# A minibinder against the DNA-binding domain of a methyltransferase

The surface this binder covers is built from helices and adjoining loops, where aromatic side chains lie among charged ones, most of them arginines. It belongs to a methylated-DNA-[protein]-cysteine S-methyltransferase DNA binding domain-containing protein from the Microgenomates group.

Target sequence: MRRPKIIRQLKNNNFFERVYAVVRKIPEGYVMSYGQVALILDMPRAAREVGWALSRVEDRDMVPWWRVVNNKGRVSIKGQYSAEEQRQLLLQEGIKVSKDFTFEIEKYRFNP

Starting binder, 64 residues: QTPEEVISEGERKLREYREGKADVSELEVYASMLEHEKRMAKKRNPRLDRVLRLLRDAIREAKQ

The predicted pose of the binder on its target:
């Protein structure tokens, strides 16, 4: 019986807004995988689609897109942002991302 | 990732849905994605329009 209130409130919103609402809840210094976001939306097979929505974040959306990574702890944003940009944002939050764009995801994983 | 990939994945998802291998929520995801691509496109894309219409029709039919 654990359906987060946010999921129920967002069922009438388009997919982009639903992804963005989940990602906005990730606290500073923590990350989620694309698959975790998809699972929270009750769409466990939609991890790639979550990535597509995040690759289209604009500044005005106020979405901490850099806090979403692949499940093996690799910085993997595609589109208008670079891996180095994502790495720097994560470093600023105290997440130790190596120069090869990997890190120990289990140290920083947010499990709501 | 490209608009063409989104269109093709939408077609595939519609086929999977008709085969009982996907649910209507997955169609809604692709309808939202194609709506976004249409809004951002500089030129009208008839293939996009057709696939979006087919997805919307299937969603409407499923909600009867």
């Amino acid at each position: 019986m654990r359906r987060p209130k946010i999921i129920r409130q967002l069922k009438n919103n388009n997919f982009f807004e639903r992804v963005y609402a989940v990602v906005r809840k990730i606290p500073e210094g923590y990350v989620m995988s694309y698959g975790q976001v998809a699972l929270i939306l009750d769409m466990p097979r939609a991890a790639r689609e979550v990535g597509w929505a995040l690759s289209r974040v604009e500044d005005r959306d106020m979405v901490p897109w850099w806090r979403v990574v692949n499940n093996k702890g690799r910085v993997s944003i595609k589109g208008q942002y670079s891996a180095e940009e994502q790495r720097q944002l994560l470093l600023q939050e105290g997440i130790k991302v190596s120069k090869d764009f990997t890190f120990e995801i289990e140290k920083y994983r947010f499990n709501p | 990732q490209t608009p063409e990939e989104v269109i093709s994945e939408g077609e595939r998802k519609l086929r999977e849905y008709r085969e009982g291998k996907a649910d209507v929520s997955e169609l809604e995801v692709y309808a939202s994605m194609l709506e976004h691509e249409k809004r951002m496109a500089k030129k009208r894309n008839p293939r996009l329009d057709r696939v979006l219409r087919l997805l919307r029709d299937a969603i409407r039919e499923a909600k009867q």

The binder's second helix supplies most of the starting contacts, lying against target Phe15, Phe16, Met43, Glu49 and Trp52 and forming salt bridges with target Arg45 and Arg56. Its first helix reaches target Arg48 and Trp52.

All structures and effects on binding are computed, and none has been tested by experiment. Each candidate makes one change to the parent, meaning the best binder design so far.

## The amino terminus

Changing glutamine 1 to methionine gives a far better predicted binder. In the terminal loop, Gln1 makes a backbone hydrogen bond to target Arg56, whereas Met1 lies against target Arg48 and Trp52. Binder Pro3 also settles against that tryptophan. The flexible, nonpolar methionine probably gains by covering the indole ring and the hydrocarbon part of the arginine. This candidate becomes the parent.

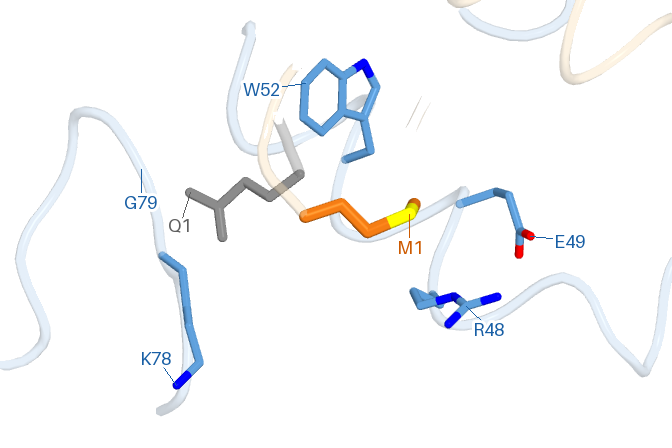
Glutamine 1 (gray, the old side chain) to methionine (orange, the new), with target residues including Arg48 and Trp52 in blue. Only one of the repeated predictions is pictured each time, with dashes for its possible hydrogen bonds; only those that persist from model to model count as bonds in the text.

Predicted binding is stronger again on changing proline 3 to leucine, in the first helix. Leu3 only grazes target Trp52, where Pro3 rests against it, but binder Glu37 gains a hydrogen bond to the same ring. The benefit may therefore be indirect, with the removal of a rigid proline letting the helices sit differently. Leu3 is carried forward with Met1.

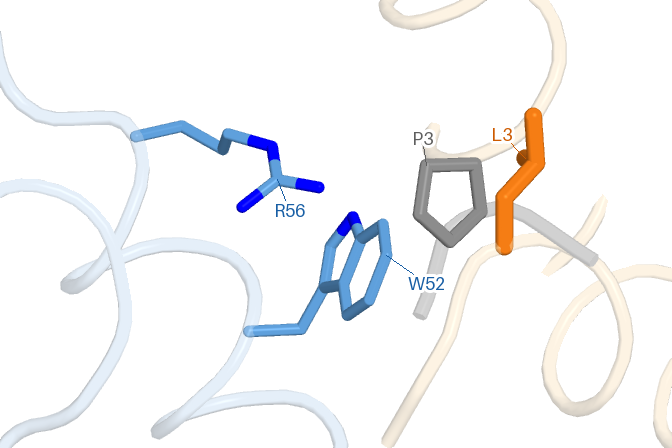
Proline 3 to leucine, with target Trp52 and Arg56.

## Around the target's tryptophan and its charged neighbors

In the second helix, histidine 36 to glutamate yields a poorer predicted binder. His36 lies against target Phe16 and Arg56, and Glu36 keeps only the phenylalanine. Binder Glu37 loses its hydrogen bond to target Trp52, and binder Arg39 comes near the like charge of target Arg60. Placing an acid near an arginine does not guarantee a salt bridge.

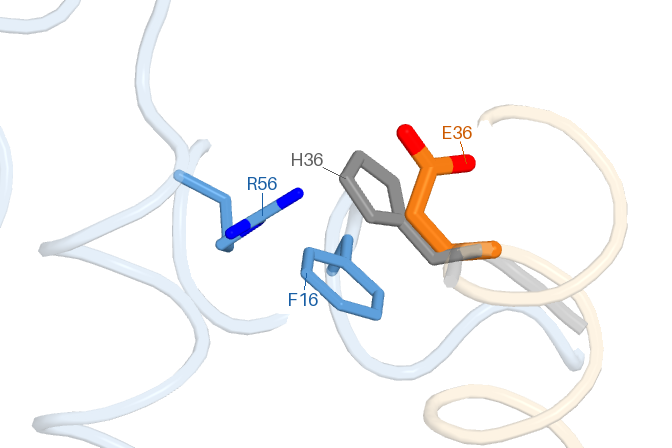
Histidine 36 to glutamate, with target Phe16 and Arg56.

Changing tyrosine 30 to isoleucine, on the same helix, makes predicted binding much weaker. Tyr30 both touches target Glu49 and hydrogen-bonds to it. Isoleucine keeps the contact but offers the carboxylate no donor. Binder Glu9 also ends up near that negative charge, and binder Met33 loses target Phe16, so the cost may have several sources.

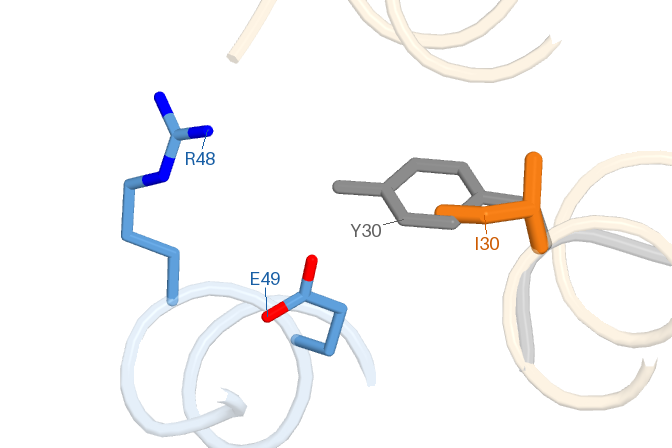
Tyrosine 30 to isoleucine, with target Arg48 and Glu49.

Methionine 1 to lysine produces a far poorer predicted binder. Lysine still reaches target Trp52, but the packing against target Arg48 gives way to two positive charges close together. Since the side chains are similar in length, repulsion is a likely cause.

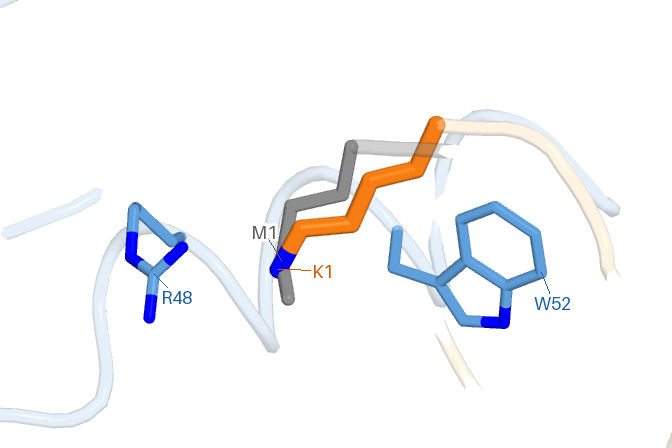
Methionine 1 to lysine, beside target Arg48 and Trp52.

With glutamate 37 changed to lysine, predicted binding is far weaker. From the second helix, Glu37 forms a salt bridge with target Arg56, and it both touches and hydrogen-bonds to target Trp52. The lysine candidate cannot be placed reliably on the target, so its contacts are unknown, but a positive charge presumably suits the arginine badly.

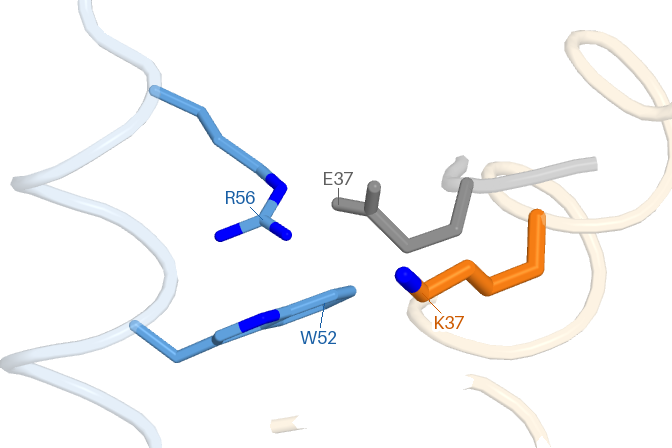
Glutamate 37 to lysine, with target Trp52 and Arg56.

Tyrosine 30 to histidine gives a poorer predicted binder, though the loss is smaller than with isoleucine. Histidine preserves both the hydrogen bond and the packing with target Glu49, which may limit the damage. The contacts do not explain why it falls short of tyrosine.

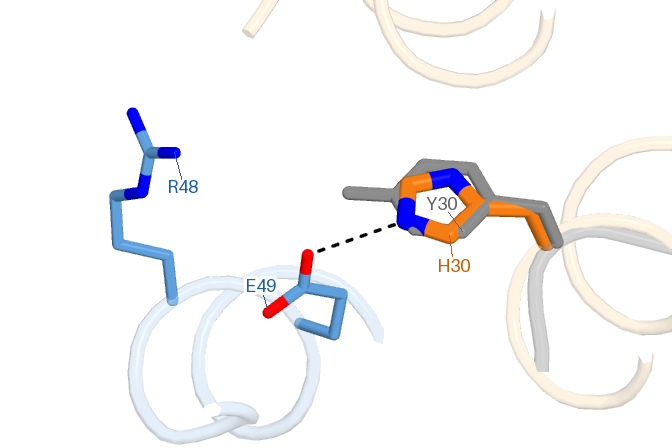
Tyrosine 30 to histidine, near target Arg48 and Glu49.

When the change is tyrosine 30 to methionine, predicted binding is much weaker. The hydrogen bond disappears, and Met30 hardly reaches target Glu49. As with isoleucine, binder Glu9 sits close to that carboxylate. Both results suggest that a nonpolar side chain is a poor partner for this acidic spot.

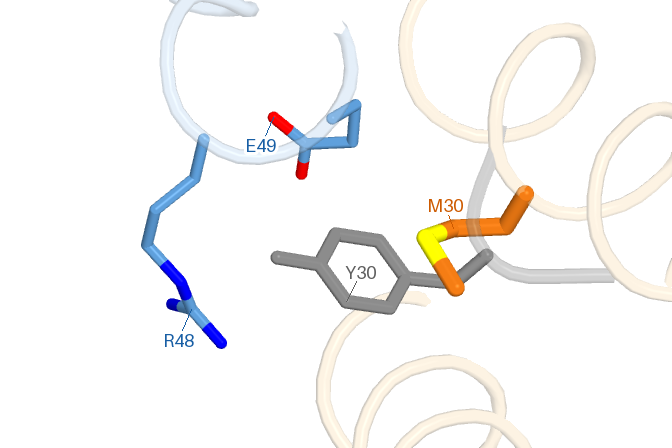
Tyrosine 30 to methionine, with target Arg48 and Glu49.

The candidate changing tyrosine 30 to arginine is also a far poorer predicted binder. Arg30 stays against target Glu49 and replaces the tyrosine's hydrogen bond with a salt bridge, so the contacts alone do not account for the loss. Possibly the ion pair fails to repay the cost of removing water from a charged group.

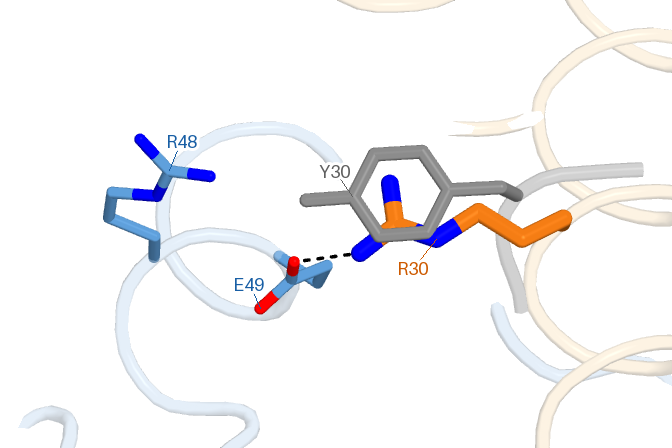
Tyrosine 30 to arginine, beside target Arg48 and Glu49.

At the terminus, methionine 1 to glycine leaves predicted binding much weaker. Without a side chain, the residue loses target Arg48 and only brushes target Trp52. Glycine adds no charge, so this result supports the idea that methionine's packing is valuable in itself.

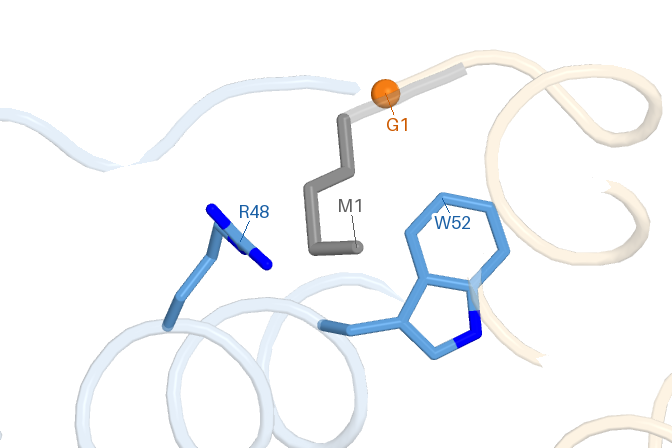
Methionine 1 to glycine, with target Arg48 and Trp52.

## The target's phenylalanine pair

Changing methionine 33 to arginine makes a far poorer predicted binder. Met33 projects from the second helix among target Phe16, Glu49 and Trp52. No dependable model of the complex emerges with arginine, whose bulky, charged tip is probably hard to accommodate in this largely aromatic site.

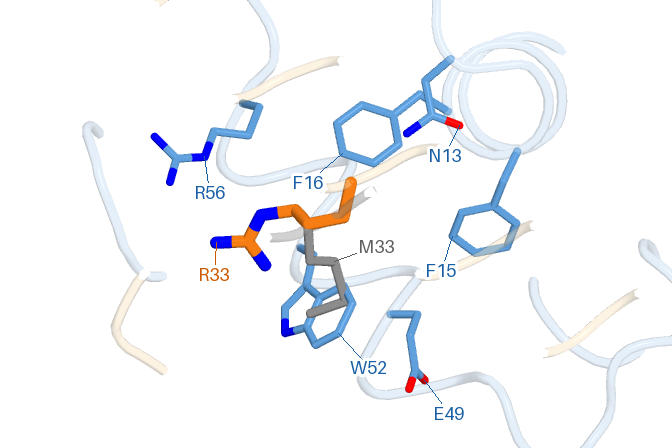
Methionine 33 to arginine, with target residues including Phe16, Glu49 and Trp52.

One position earlier, serine 32 to arginine also gives much weaker predicted binding. In the parent, the small serine lightly touches target Asn14, Phe15 and Phe16, while arginine lies against Asn14 alone. A long side chain may keep the helix from seating closely beside the phenylalanines.

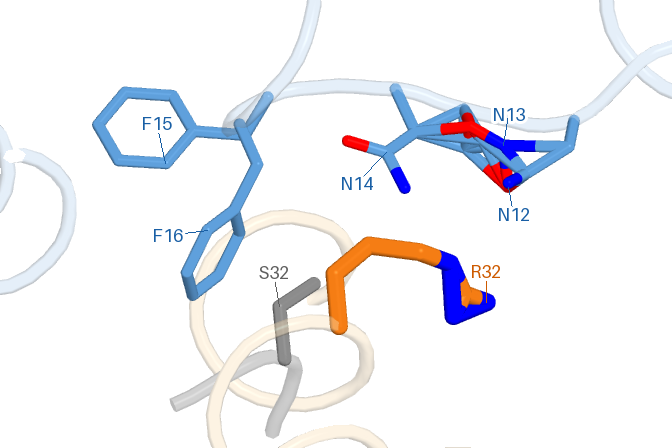
Serine 32 to arginine, with target residues including Asn14, Phe15 and Phe16.

Predicted binding is weaker after changing histidine 36 to glutamine. Like glutamate, glutamine retains target Phe16 but loses target Arg56, and the hydrogen bond from binder Glu37 to target Trp52 goes too. Because neutral and acidic replacements behave alike, the missing ring is a likelier explanation than charge.

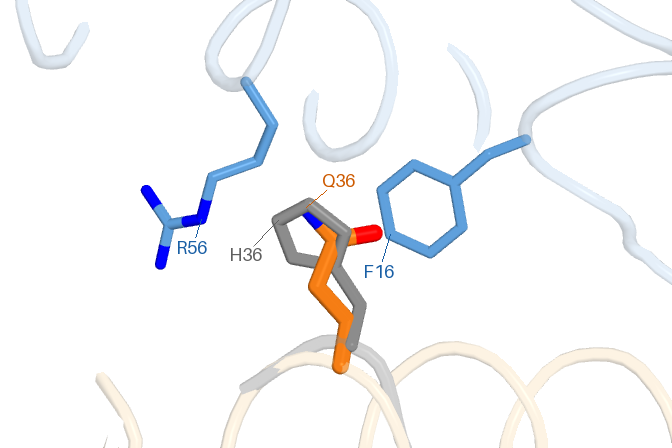
Histidine 36 to glutamine, near target Phe16 and Arg56.

## The target's Met43 loop and the adjoining helix

Glutamate 26 to tryptophan, early in the second helix, gives a better predicted binder. Glu26 forms a salt bridge with target Arg45. Trp26 gives that up and spreads across target Met43, Arg45, Ala46 and Glu49, while binder Ser25 gains contact with target Met43. Broad packing appears to be worth more here than the ion pair. This candidate becomes the parent, keeping Met1 and Leu3.

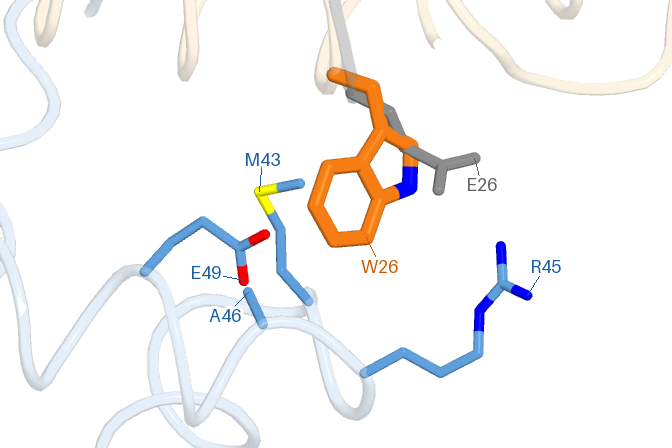
Glutamate 26 to tryptophan, with target Met43, Arg45, Ala46 and Glu49.

Changing methionine 33 to isoleucine leaves predicted binding essentially unchanged. Both side chains touch target Phe16, Glu49 and Trp52. Taken with the arginine result, this suggests that nonpolar character matters more than exact shape. The parent retains Met33.

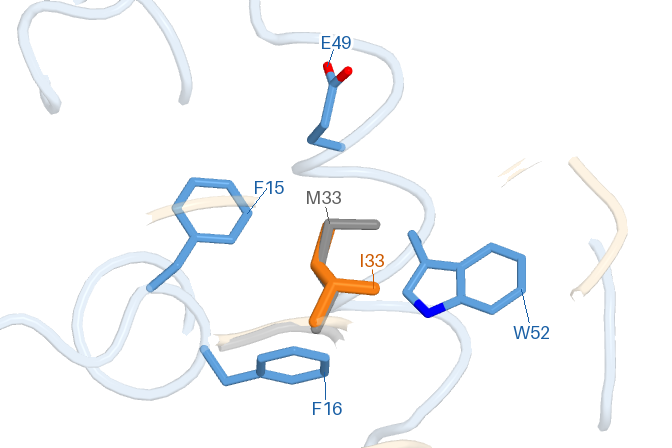
Methionine 33 to isoleucine, among target Phe15, Phe16, Glu49 and Trp52.

A far poorer predicted binder results from changing tryptophan 26 to leucine. Of the tryptophan's broad footprint, only a faint contact with target Met43 survives, and binder Ser25 loses its contact there. Leucine seems too small to span the loop, and it cannot form glutamate's salt bridge either.

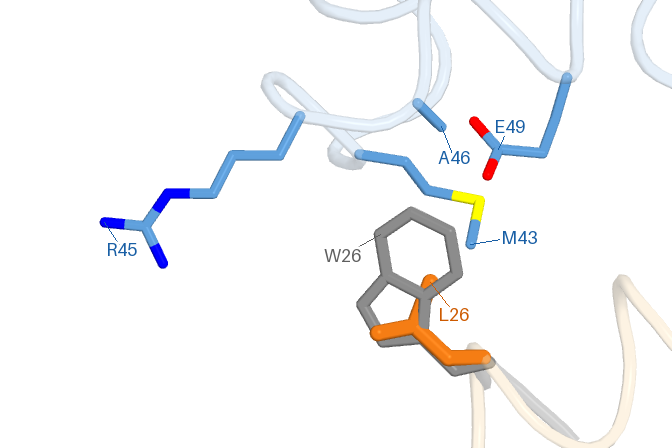
Tryptophan 26 to leucine, with target Met43, Arg45, Ala46 and Glu49.

## The periphery and the central contacts

In a binder loop, lysine 43 to alanine leaves predicted binding about the same. Neither side chain makes a lasting contact with the target, consistent with the lack of effect. The change is not carried forward.

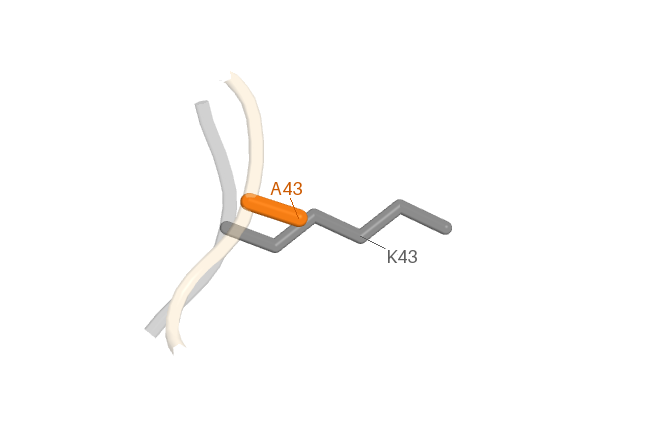
Binder lysine 43 to alanine, with no target residue near enough to show.

Valine 6 to methionine, in the first helix, makes predicted binding weaker. Either residue lies against target Trp52. With methionine, binder His36 also meets that ring, while binder Met33 loses target Phe16. The longer side chain may disturb the fit of the neighboring helix.

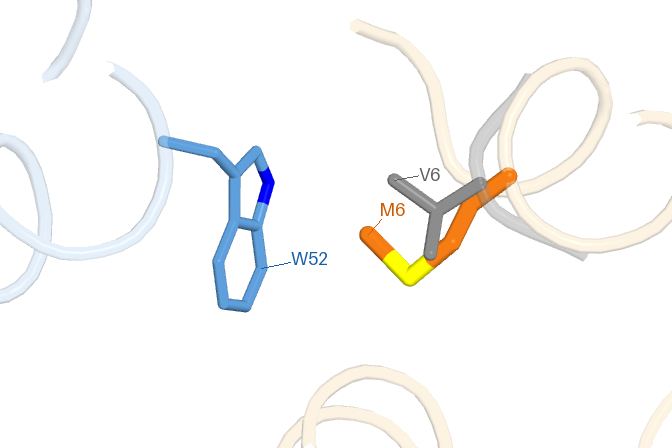
Valine 6 to methionine, beside target Trp52.

Changing tyrosine 30 to lysine gives a poorer predicted binder. Lys30 keeps the packing against target Glu49 and exchanges the hydrogen bond for a salt bridge. As with arginine, an opposite charge apparently cannot substitute for the neutral ring and its hydroxyl.

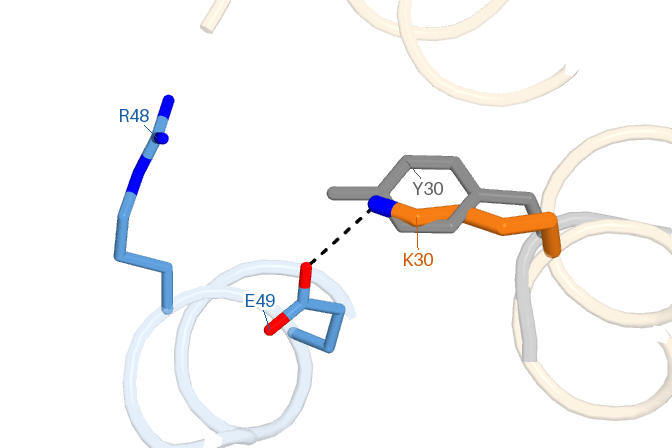
Tyrosine 30 to lysine, with target Arg48 and Glu49.

## The whole interface

The best design of the series combines glutamine 1 to methionine, proline 3 to leucine and glutamate 26 to tryptophan. It is a far better predicted binder than the start, and its interface is modeled with confidence.

Final sequence: MTLEEVISEGERKLREYREGKADVSWLEVYASMLEHEKRMAKKRNPRLDRVLRLLRDAIREAKQ

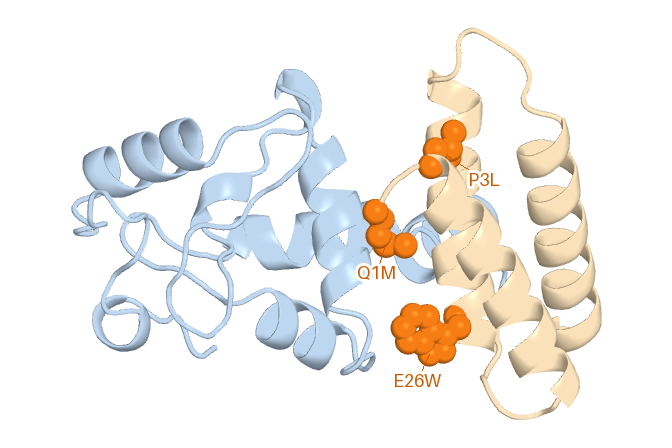
The final complex, with the target pale blue, the binder pale orange and the side chains that differ from the start as orange spheres.

The predictions favor a binder that covers the target's aromatic rings and packs along its arginines. At binder position 1, methionine suits target Arg48 and Trp52, with leucine preferred to proline at 3 and valine to methionine at 6. Position 26 favors a large aromatic ring across the target's Met43 loop. Binder Val29 touches target Phe15, Met43 and Glu49, though no alternative is tested. Position 33 calls for a nonpolar side chain, either methionine or isoleucine.

Among the binder's polar residues, the predictions favor tyrosine at 30, hydrogen-bonded to target Glu49, and histidine at 36, against target Phe16 and Arg56. Glutamate at 37 pairs with target Arg56, as the unvaried binder Glu9 does with target Arg48. A small serine fits at 32, where in the final model it hydrogen-bonds to the backbone of target Phe15.

The main thing to avoid on this arginine-rich surface is added positive charge at the interface: at binder positions 1, 30, 32, 33 and 37 it weakens predicted binding, even where a salt bridge forms. The predictions also disfavor removing the side chain at 1, shrinking the tryptophan at 26 to leucine, and giving up the rings at 30 and 36.